The target is a Bacillaceae pullulanase, or possibly one domain of it: MNIIEATIEKLDDPFGILTGDRYEIFLMLDVDQDDDLFSENGMMLKLIVVVEQSNYKIAQYDFIEKSTEKIVDFALDEEEKEPVLSYCKKLIAVEESEKSEMN

The starting binder is a 124-residue nanobody: QVQLQESGGGLVQPGGSLRLSCAASGFTLRFYYMSWVRQAPGEGREWVSGITGRRGRKDYADSVKGRFTIARDNVKNTLYLLMDSLKSDDTAVYYCAKESYTPENDQLKRRISWGQGTQVTVSS

Backbone model:
């Protein structure tokens, strides 16, 4: 599973109802044609990542075909979960750094 | 191949209105932070307005708030800037921009793709 592009958006909680910071992340995937995850419509992984203090967790994820936006019934393997979360941590860190430099 | 094509600029009198369009191809617009950025002659770029990915949260520079509206049509894969109550200070080339992060070795790097721009001129 190869990530070729990512997007991130920090989710607002204007009423202070949610605990921790939440980020919506899309990972655009380049999937080999012989992989079961392959789709001619393209594939991405949508995640909601929650950050409480220094603790990160994947609260939700879905595999989604890019062109149709249909949710595909796949799951991350156990050996895939930690690398994905590590990637999300890096992405959150860069996004927060870019926001600080804009101030 | 990512392409952004702006249109809808022109000459307009103060107080007038224009609608700018940015047709996107090679990617699905609604997954990305999209923005309008303008550049007046002899000046730097000024961020005007942005819209976040799927959630579509809109934001505006103080100088245009209440006068400009960013919008998108996900079916047409097109970004818009509706400009009302135009002033001479709004004269500039307006650019559409796509932002994302791409892997570069062990790092994630922010990438911005730009269109060619469309000229807006506000003069009496």
């Amino acid at each position: 599973m190869n990530i070729i592009e990512a997007t991130i958006e920090k989710l607002d909680d204007p009423f202070g109802i949610l605990t921790g910071d939440r980020y919506e992340i899309f990972l655009m995937l380049d999937v080999d044609q012989d992989d079961d995850l392959f789709s001619e419509n393209g594939m991405m992984l949508k995640l909601i990542v929650v950050v409480e203090q220094s603790n990160y967790k994947i609260a939700q994820y879905d595999f989604i075909e890019k062109s149709t936006e249909k949710i595909v019934d796949f799951a991350l393997d156990e050996e895939e979960k930690e690398p994905v979360l590590s990637y999300c941590k890096k992405l959150i860190a860069v996004e927060e750094s870019e926001k600080s430099e804009m101030n | 191949q990512v392409q952004l094509q702006e249109s809808g600029g022109g000459l307009v009198q103060p107080g007038g209105s224009l609608r700018l369009s940015c047709a996107a191809s090679g990617f699905t617009l609604r997954f990305y932070y999209m923005s309008w950025v303008r550049q007046a002659p002899g000046e730097g770029r000024e961020w005007v307005s942005g819209i976040t990915g799927r959630r579509g949260r809109k934001d505006y520079a103080d100088s245009v708030k209440g006068r400009f509206t960013i919008a998108r049509d996900n079916v047409k894969n097109t970004l818009y800037l509706l400009m009302d109550s135009l002033k001479s200070d709004d004269t500039a080339v307006y650019y559409c921009a796509k932002e994302s992060y791409t892997p570069e070795n062990d790092q994630l790097k922010r990438r911005i793709s730009w269109g060619q721009g469309t000229q807006v001129t506000v003069s009496s």

The site combines acidic strands, carrying target Glu5, Glu9 and Glu24, with a helix carrying target Tyr87, Lys90, Leu91, Val94, Glu95 and Glu98. The binder's CDR1 and CDR2 loops meet the strands and neighbouring loops, while CDR3 spans strand and helix. Numbering is sequential along each chain and follows no antibody scheme. All structures and outcomes here are computed predictions, untested by experiment.

## Design 1: position 32

In CDR1, p.Tyr32Leu gives a large predicted loss against the starting design. The tyrosine hydrogen-bonds to target Glu5 and rests against Thr7 and Met28; with leucine, the binder cannot be placed reliably. The ring, its hydroxyl or both probably help seat the loop.

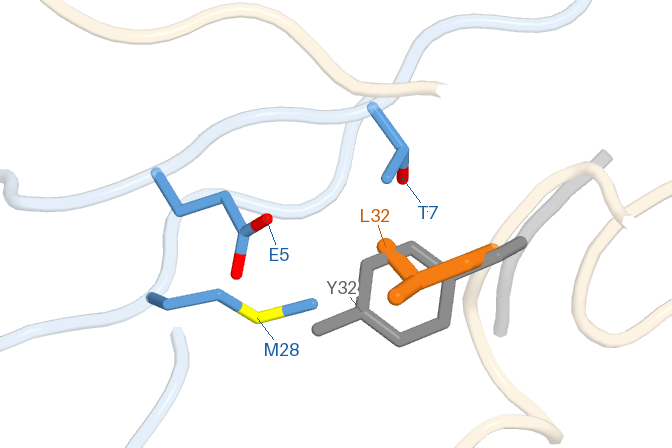
Binder p.Tyr32Leu, old side chain gray and new orange, with target Glu5, Thr7 and Met28 in blue. Only one of the repeated predictions is pictured each time, with dashes for its possible hydrogen bonds; the description keeps to bonds found in a majority of the models.

## Design 2: positions 55 and 101

Combining p.Arg55Lys and p.Tyr101Leu brings a large predicted loss. Binder Arg55 normally pairs with target Glu24, while binder Tyr101 lies against target Ala6, Ile8, Leu91 and Val94. The variant has no dependable binding geometry, and neither substitution can be blamed separately.

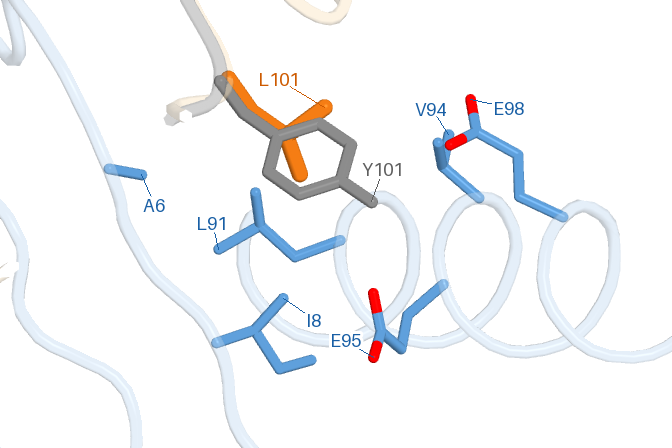
Binder p.Tyr101Leu with target Ala6, Ile8, Leu91 and Val94.

## Design 3: position 99

The CDR3 substitution p.Glu99Lys yields a predicted gain and enters the running best. Glutamate had no stable partner, whereas lysine forms a salt bridge with target Glu95. Matching the helix's negative charge apparently outweighs the contacts that binder Phe31 gives up with target Thr7 and Phe26.

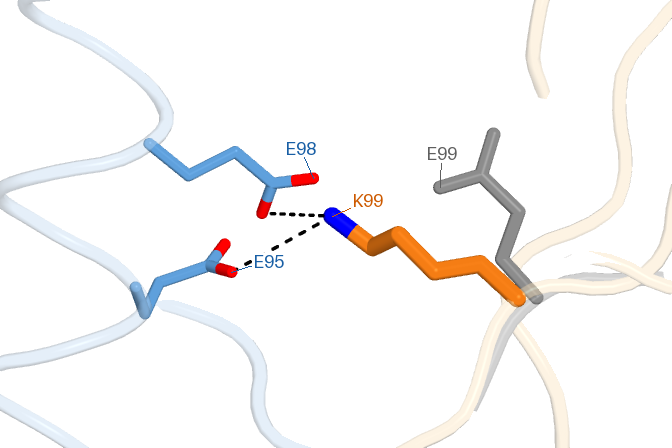
Binder p.Glu99Lys with target Glu95 and Glu98.

## Design 4: positions 99 and 103

With p.Lys99Gly and p.Pro103Asp, the predicted loss is large. The lysine had paired with target Glu95 and the proline had touched target Ile4; now no convincing complex emerges. Removing the positive charge or loosening CDR3 could be responsible.

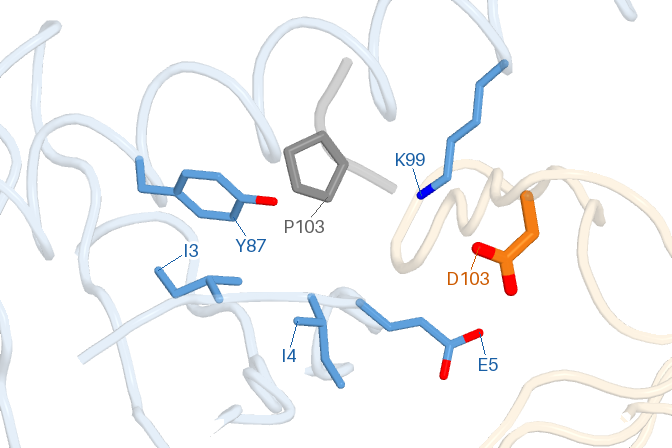
Binder p.Pro103Asp, laid onto the earlier design's pose, with target Ile4, Glu5 and Tyr87.

## Design 5: position 52

A predicted loss follows p.Thr52Arg in CDR2. Arginine still touches target Glu9 but lacks threonine's hydrogen bond to it, and binder Arg55 leaves target Glu9, Leu11 and Glu24. Although binder Phe31 recovers its earlier contacts, the longer side chain seems to fit poorly here.

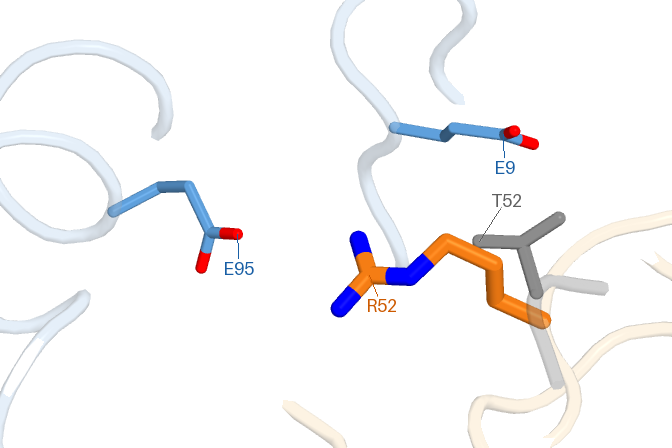
Binder p.Thr52Arg with target Glu9 and Glu95.

## Design 6: position 32

The substitution p.Tyr32Ala produces a large predicted loss. Alanine only grazes target Thr7, giving up the hydrogen bond to target Glu5 and the packing against Met28. A methyl group is presumably too small to stand in for tyrosine.

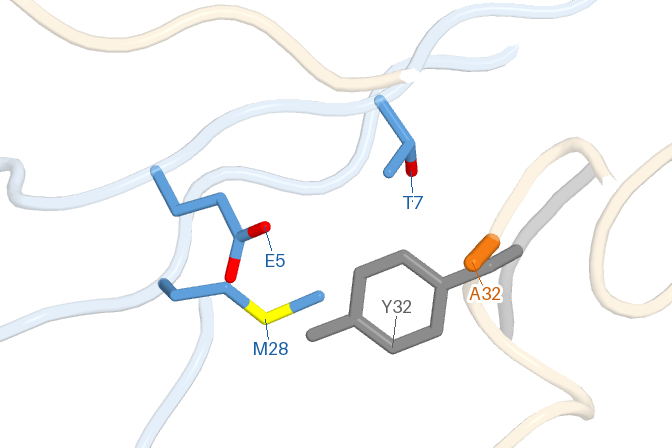
Binder p.Tyr32Ala with target Glu5, Thr7 and Met28.

## Design 7: position 53

For p.Gly53Arg, the result is a large predicted loss. Glycine scarcely met the target, while arginine forms salt bridges with target Glu9 and Glu24. However, binder Thr52 loses its hydrogen bond to target Glu9, and binder Arg55 loses packing. The new bridges seem not to repay the disturbance to their neighbours.

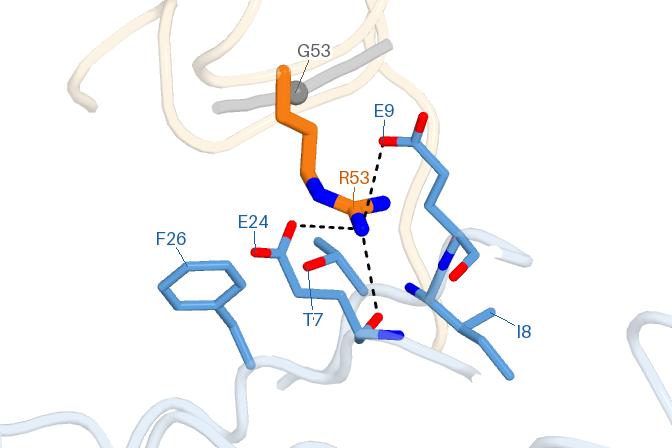
Binder p.Gly53Arg with target Ile8, Glu9 and Glu24.

## Design 8: position 108

Introducing p.Leu108Ile gives a predicted gain, and the running best now carries Lys99 and Ile108. Both isomers lie against target Tyr87, Lys90 and Leu91. Binder Asp106 adds a backbone hydrogen bond to target Lys90, while binder Arg30 loses packing against target Glu69. Branching nearer the backbone may settle CDR3 against the helix.

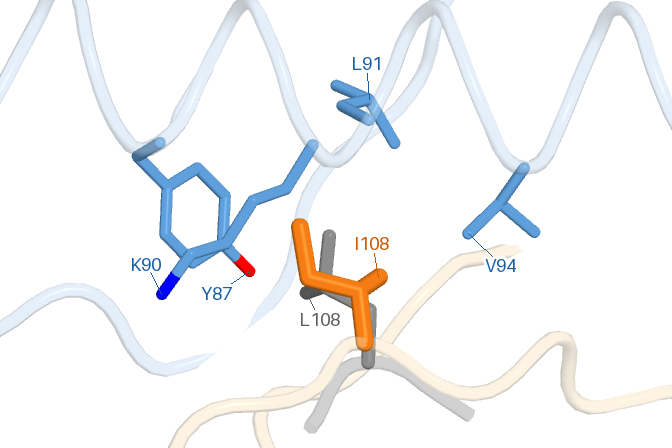
Binder p.Leu108Ile with target Tyr87, Lys90 and Leu91.

## Design 9: positions 99 and 101

Together, p.Lys99Asn and p.Tyr101Trp cause a large predicted loss. Asparagine cannot keep the salt bridge to target Glu95. Tryptophan retains the backbone hydrogen bond with target Ala6 but loses contact with target Ile8, lying against Glu95 and Glu98 on the helix. Lost charge, excess bulk or both may explain the result.

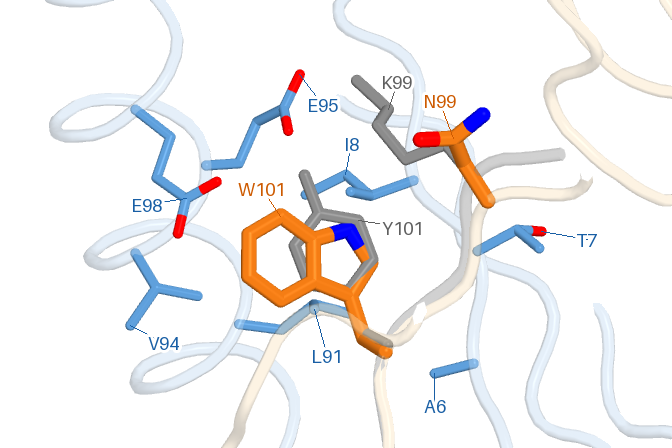
Binder p.Lys99Asn and p.Tyr101Trp with target Ala6, Ile8, Glu95 and Glu98.

## Design 10: positions 52 and 97

A large predicted loss accompanies p.Thr52Lys with p.Ala97Ile. Lysine touches target Glu9 as threonine did, forming no salt bridge, and binder position 97 has no lasting target contact before or after. The contacts do not explain the loss.

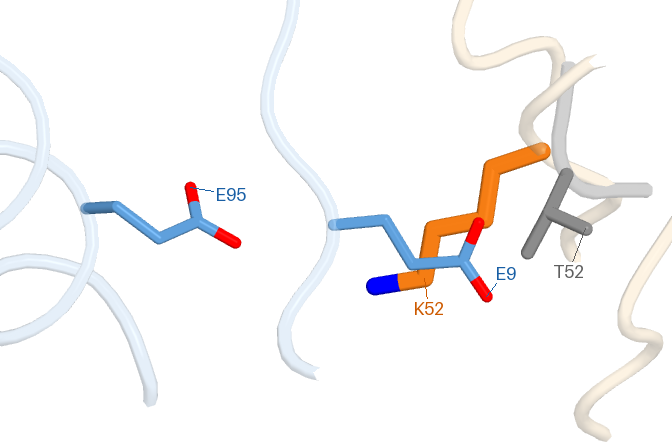
Binder p.Thr52Lys with target Glu9 and Glu95.

## Design 11: positions 32, 108 and 112

The set p.Tyr32Leu, p.Ile108Tyr and p.Ile112Val leads to a large predicted loss. Binder Leu32 keeps contact with target Thr7 but loses Glu5 and Met28. Binder Tyr108 holds the helix contacts and adds target Ala6, while binder position 112 stays outside the interface. Leu32 is the likeliest cause, given its effect alone in design 1.

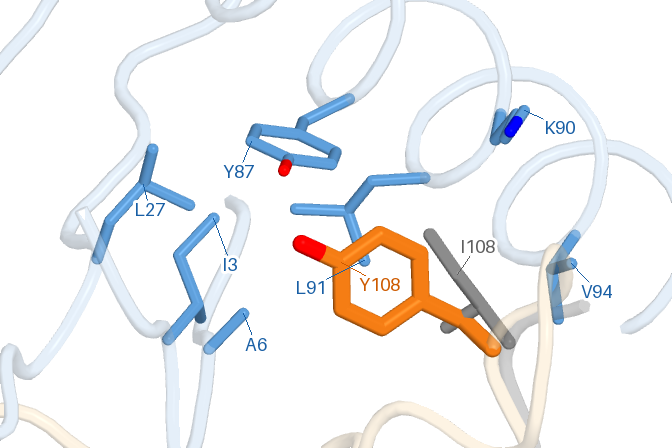
Binder p.Ile108Tyr with target Ala6, Tyr87, Lys90 and Leu91.

## Design 12: position 101

Predicted binding is essentially unchanged by p.Tyr101Phe, and the running best keeps tyrosine. Phenylalanine loses the hydrogen bond to target Glu95 but preserves the backbone bond to target Ala6 and the packing against Ile8, Leu91 and Val94. The ring appears to matter more than the hydroxyl.

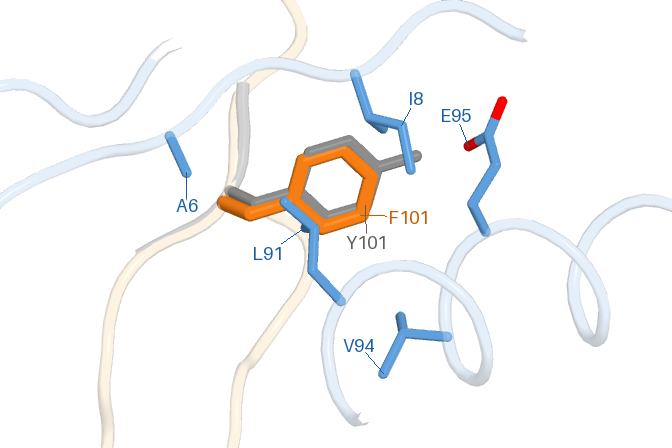
Binder p.Tyr101Phe with target Ala6, Ile8, Leu91, Val94 and Glu95.

## Design 13: positions 35, 99 and 101

Making p.Ser35His, p.Lys99Thr and p.Tyr101Asn at once incurs a large predicted loss. Binder Ser35 had no regular target contact, but the lysine paired with target Glu95 and the tyrosine joined strand to helix. Removing both charge and ring may be why no reliable complex is found, though histidine could contribute.

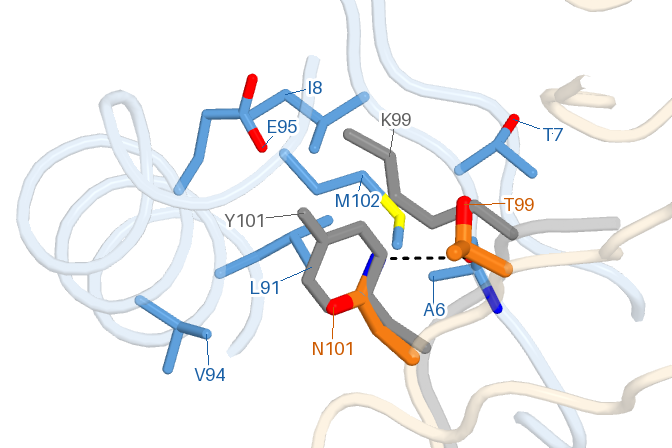
Binder p.Lys99Thr and p.Tyr101Asn with target Ala6, Ile8, Leu91 and Glu95.

## Design 14: position 57

The exchange p.Arg57Lys is predicted to be about neutral and is not retained. Arginine forms salt bridges with target Glu9 and Asp12, lysine only with Asp12. A positive charge near that aspartate may be sufficient.

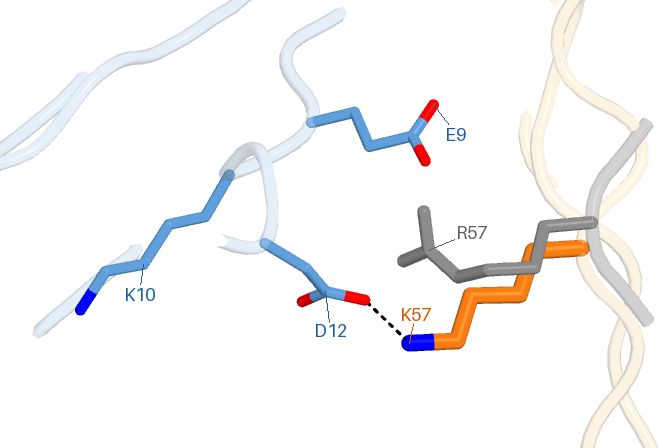
Binder p.Arg57Lys with target Glu9, Lys10 and Asp12.

## Design 15: positions 28 and 102

Pairing p.Thr28Ile with p.Thr102Val delivers a predicted gain, and both join the running best. Binder position 28, previously without a stable partner, now rests against target Lys66 and Ser67. Binder Val102, like the threonine, only brushes target Ile4, Glu5 and Tyr87. The new CDR1 packing is a plausible reason, but neither substitution is tested alone.

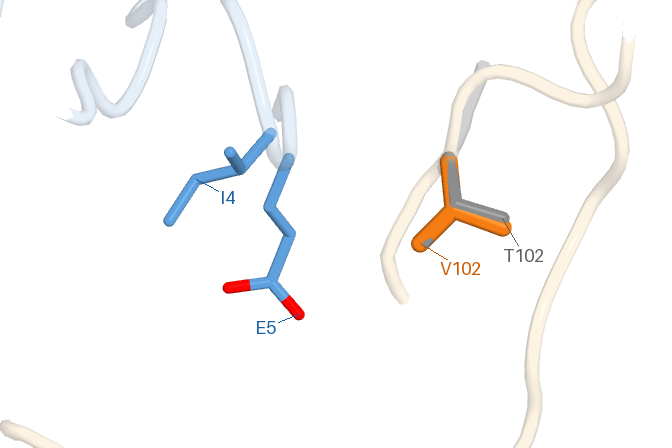
Binder p.Thr102Val with target Ile4 and Glu5.

## Design 16: position 101

On this background, p.Tyr101Phe makes little predicted difference and is set aside. Hydrogen bonds to target Glu95 and Glu98 disappear, as does packing against Glu98, while the hydrophobic contacts and backbone bond remain. The hydroxyl again looks dispensable.

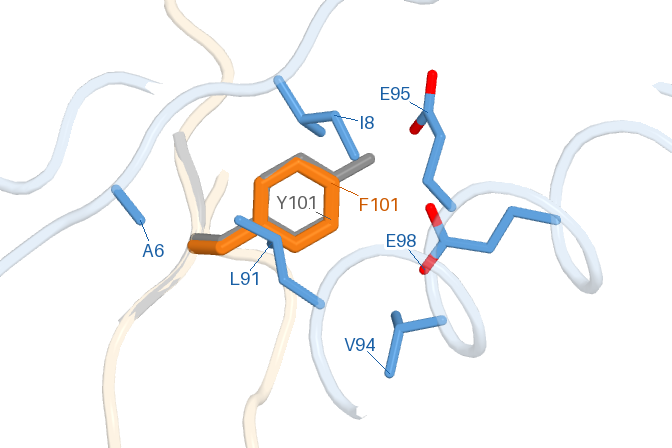
Binder p.Tyr101Phe with target Ile8, Leu91, Glu95 and Glu98.

## Design 17: position 103

With p.Pro103Glu, the prediction stays about level, so the running best keeps proline. Glutamate leaves target Ile4 to lie against target Tyr87 and form a salt bridge with Lys90. Binder Ile108 also reaches target Val94, while binder Arg57 loses a hydrogen bond to the target Lys10 backbone. These changes seem to cancel.

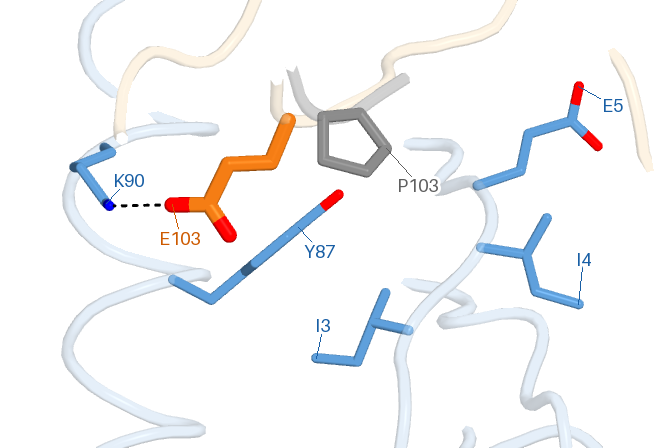
Binder p.Pro103Glu with target Ile4, Tyr87 and Lys90.

## Design 18: positions 55, 57 and 98

The combination of p.Arg55Phe, p.Arg57Asn and p.Lys98Asn shows a predicted loss. Their salt bridges to target Glu24, Glu9, Asp12 and Glu5 all vanish. Binder Phe55 still provides packing, binder Asn57 hydrogen-bonds to target Asp12, and binder Arg111 picks up target Glu5. That is apparently too little compensation on so acidic a surface.

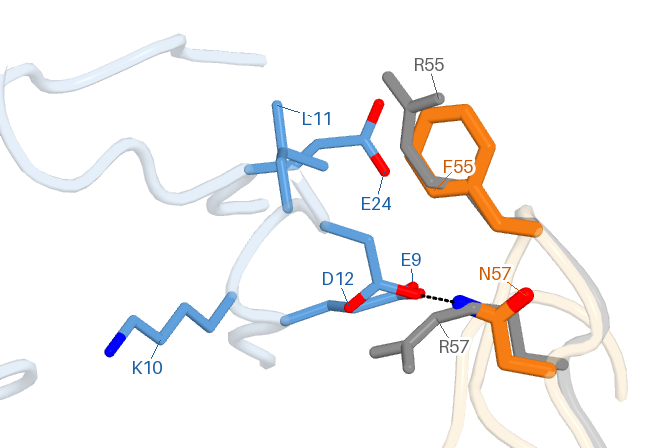
Binder p.Arg55Phe and p.Arg57Asn with target Glu9, Leu11, Asp12 and Glu24.

## Design 19: positions 54, 101 and 103

Together, p.Arg54Thr, p.Tyr101Phe and p.Pro103Glu bring a predicted gain and are carried forward. Binder position 54 trades a salt bridge with target Glu69 for a hydrogen bond to target Glu24, staying against Phe26. Binder Phe101 keeps the ring's packing, and binder Glu103 again pairs with target Lys90. Since these latter substitutions were each neutral alone, the gain may come from Thr54 or from the combination.

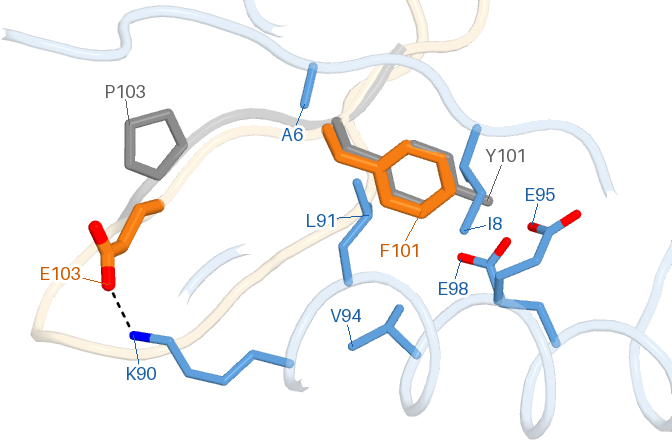
Binder p.Tyr101Phe and p.Pro103Glu with target Ala6, Ile8, Lys90 and Leu91.

## What the target wants

Design 19 is the best overall, a large predicted gain over the start. It carries p.Thr28Ile, p.Arg54Thr, p.Glu99Lys, p.Tyr101Phe, p.Thr102Val, p.Pro103Glu and p.Leu108Ile.

Its sequence is: QVQLQESGGGLVQPGGSLRLSCAASGFILRFYYMSWVRQAPGEGREWVSGITGTRGRKDYADSVKGRFTIARDNVKNTLYLLMDSLKSDDTAVYYCAKKSFVEENDQIKRRISWGQGTQVTVSS

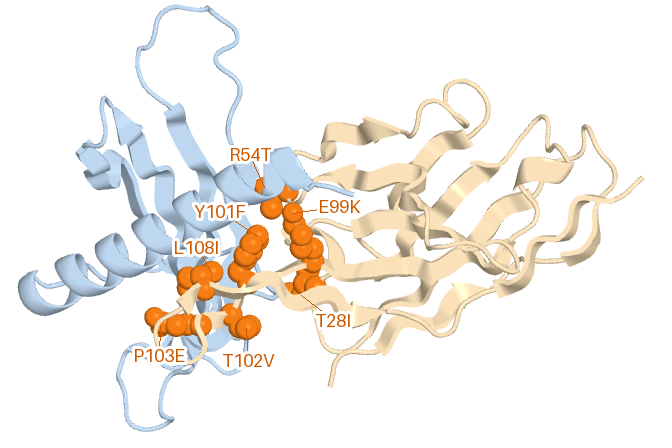
The final complex, target pale blue and binder pale orange, with side chains that differ from the start as orange spheres.

The predictions favor positive charges that reach the target's acids without crowding. Binder Lys99 pairs with target Glu95 and Glu98, binder Arg55 with target Glu24, binder Lys98 with target Glu5, and arginine or lysine at binder position 57 with target Asp12. Glutamate is accepted at binder position 103, where it meets target Lys90.

For packing, they favor tyrosine at binder position 32, against target Glu5, Thr7 and Met28, and phenylalanine or tyrosine at binder position 101, between strand and helix with its backbone bonded to target Ala6. Isoleucine suits binder position 108 on the helix, and Ile28 and Val102 are favored as a pair.

They disfavor leucine or alanine at binder position 32, long basic side chains in place of binder Thr52 or Gly53, and combinations that strip away the binder's positive charges. In these models, a new salt bridge is a poor trade when it unsettles the close fit of CDR2 around target Glu9.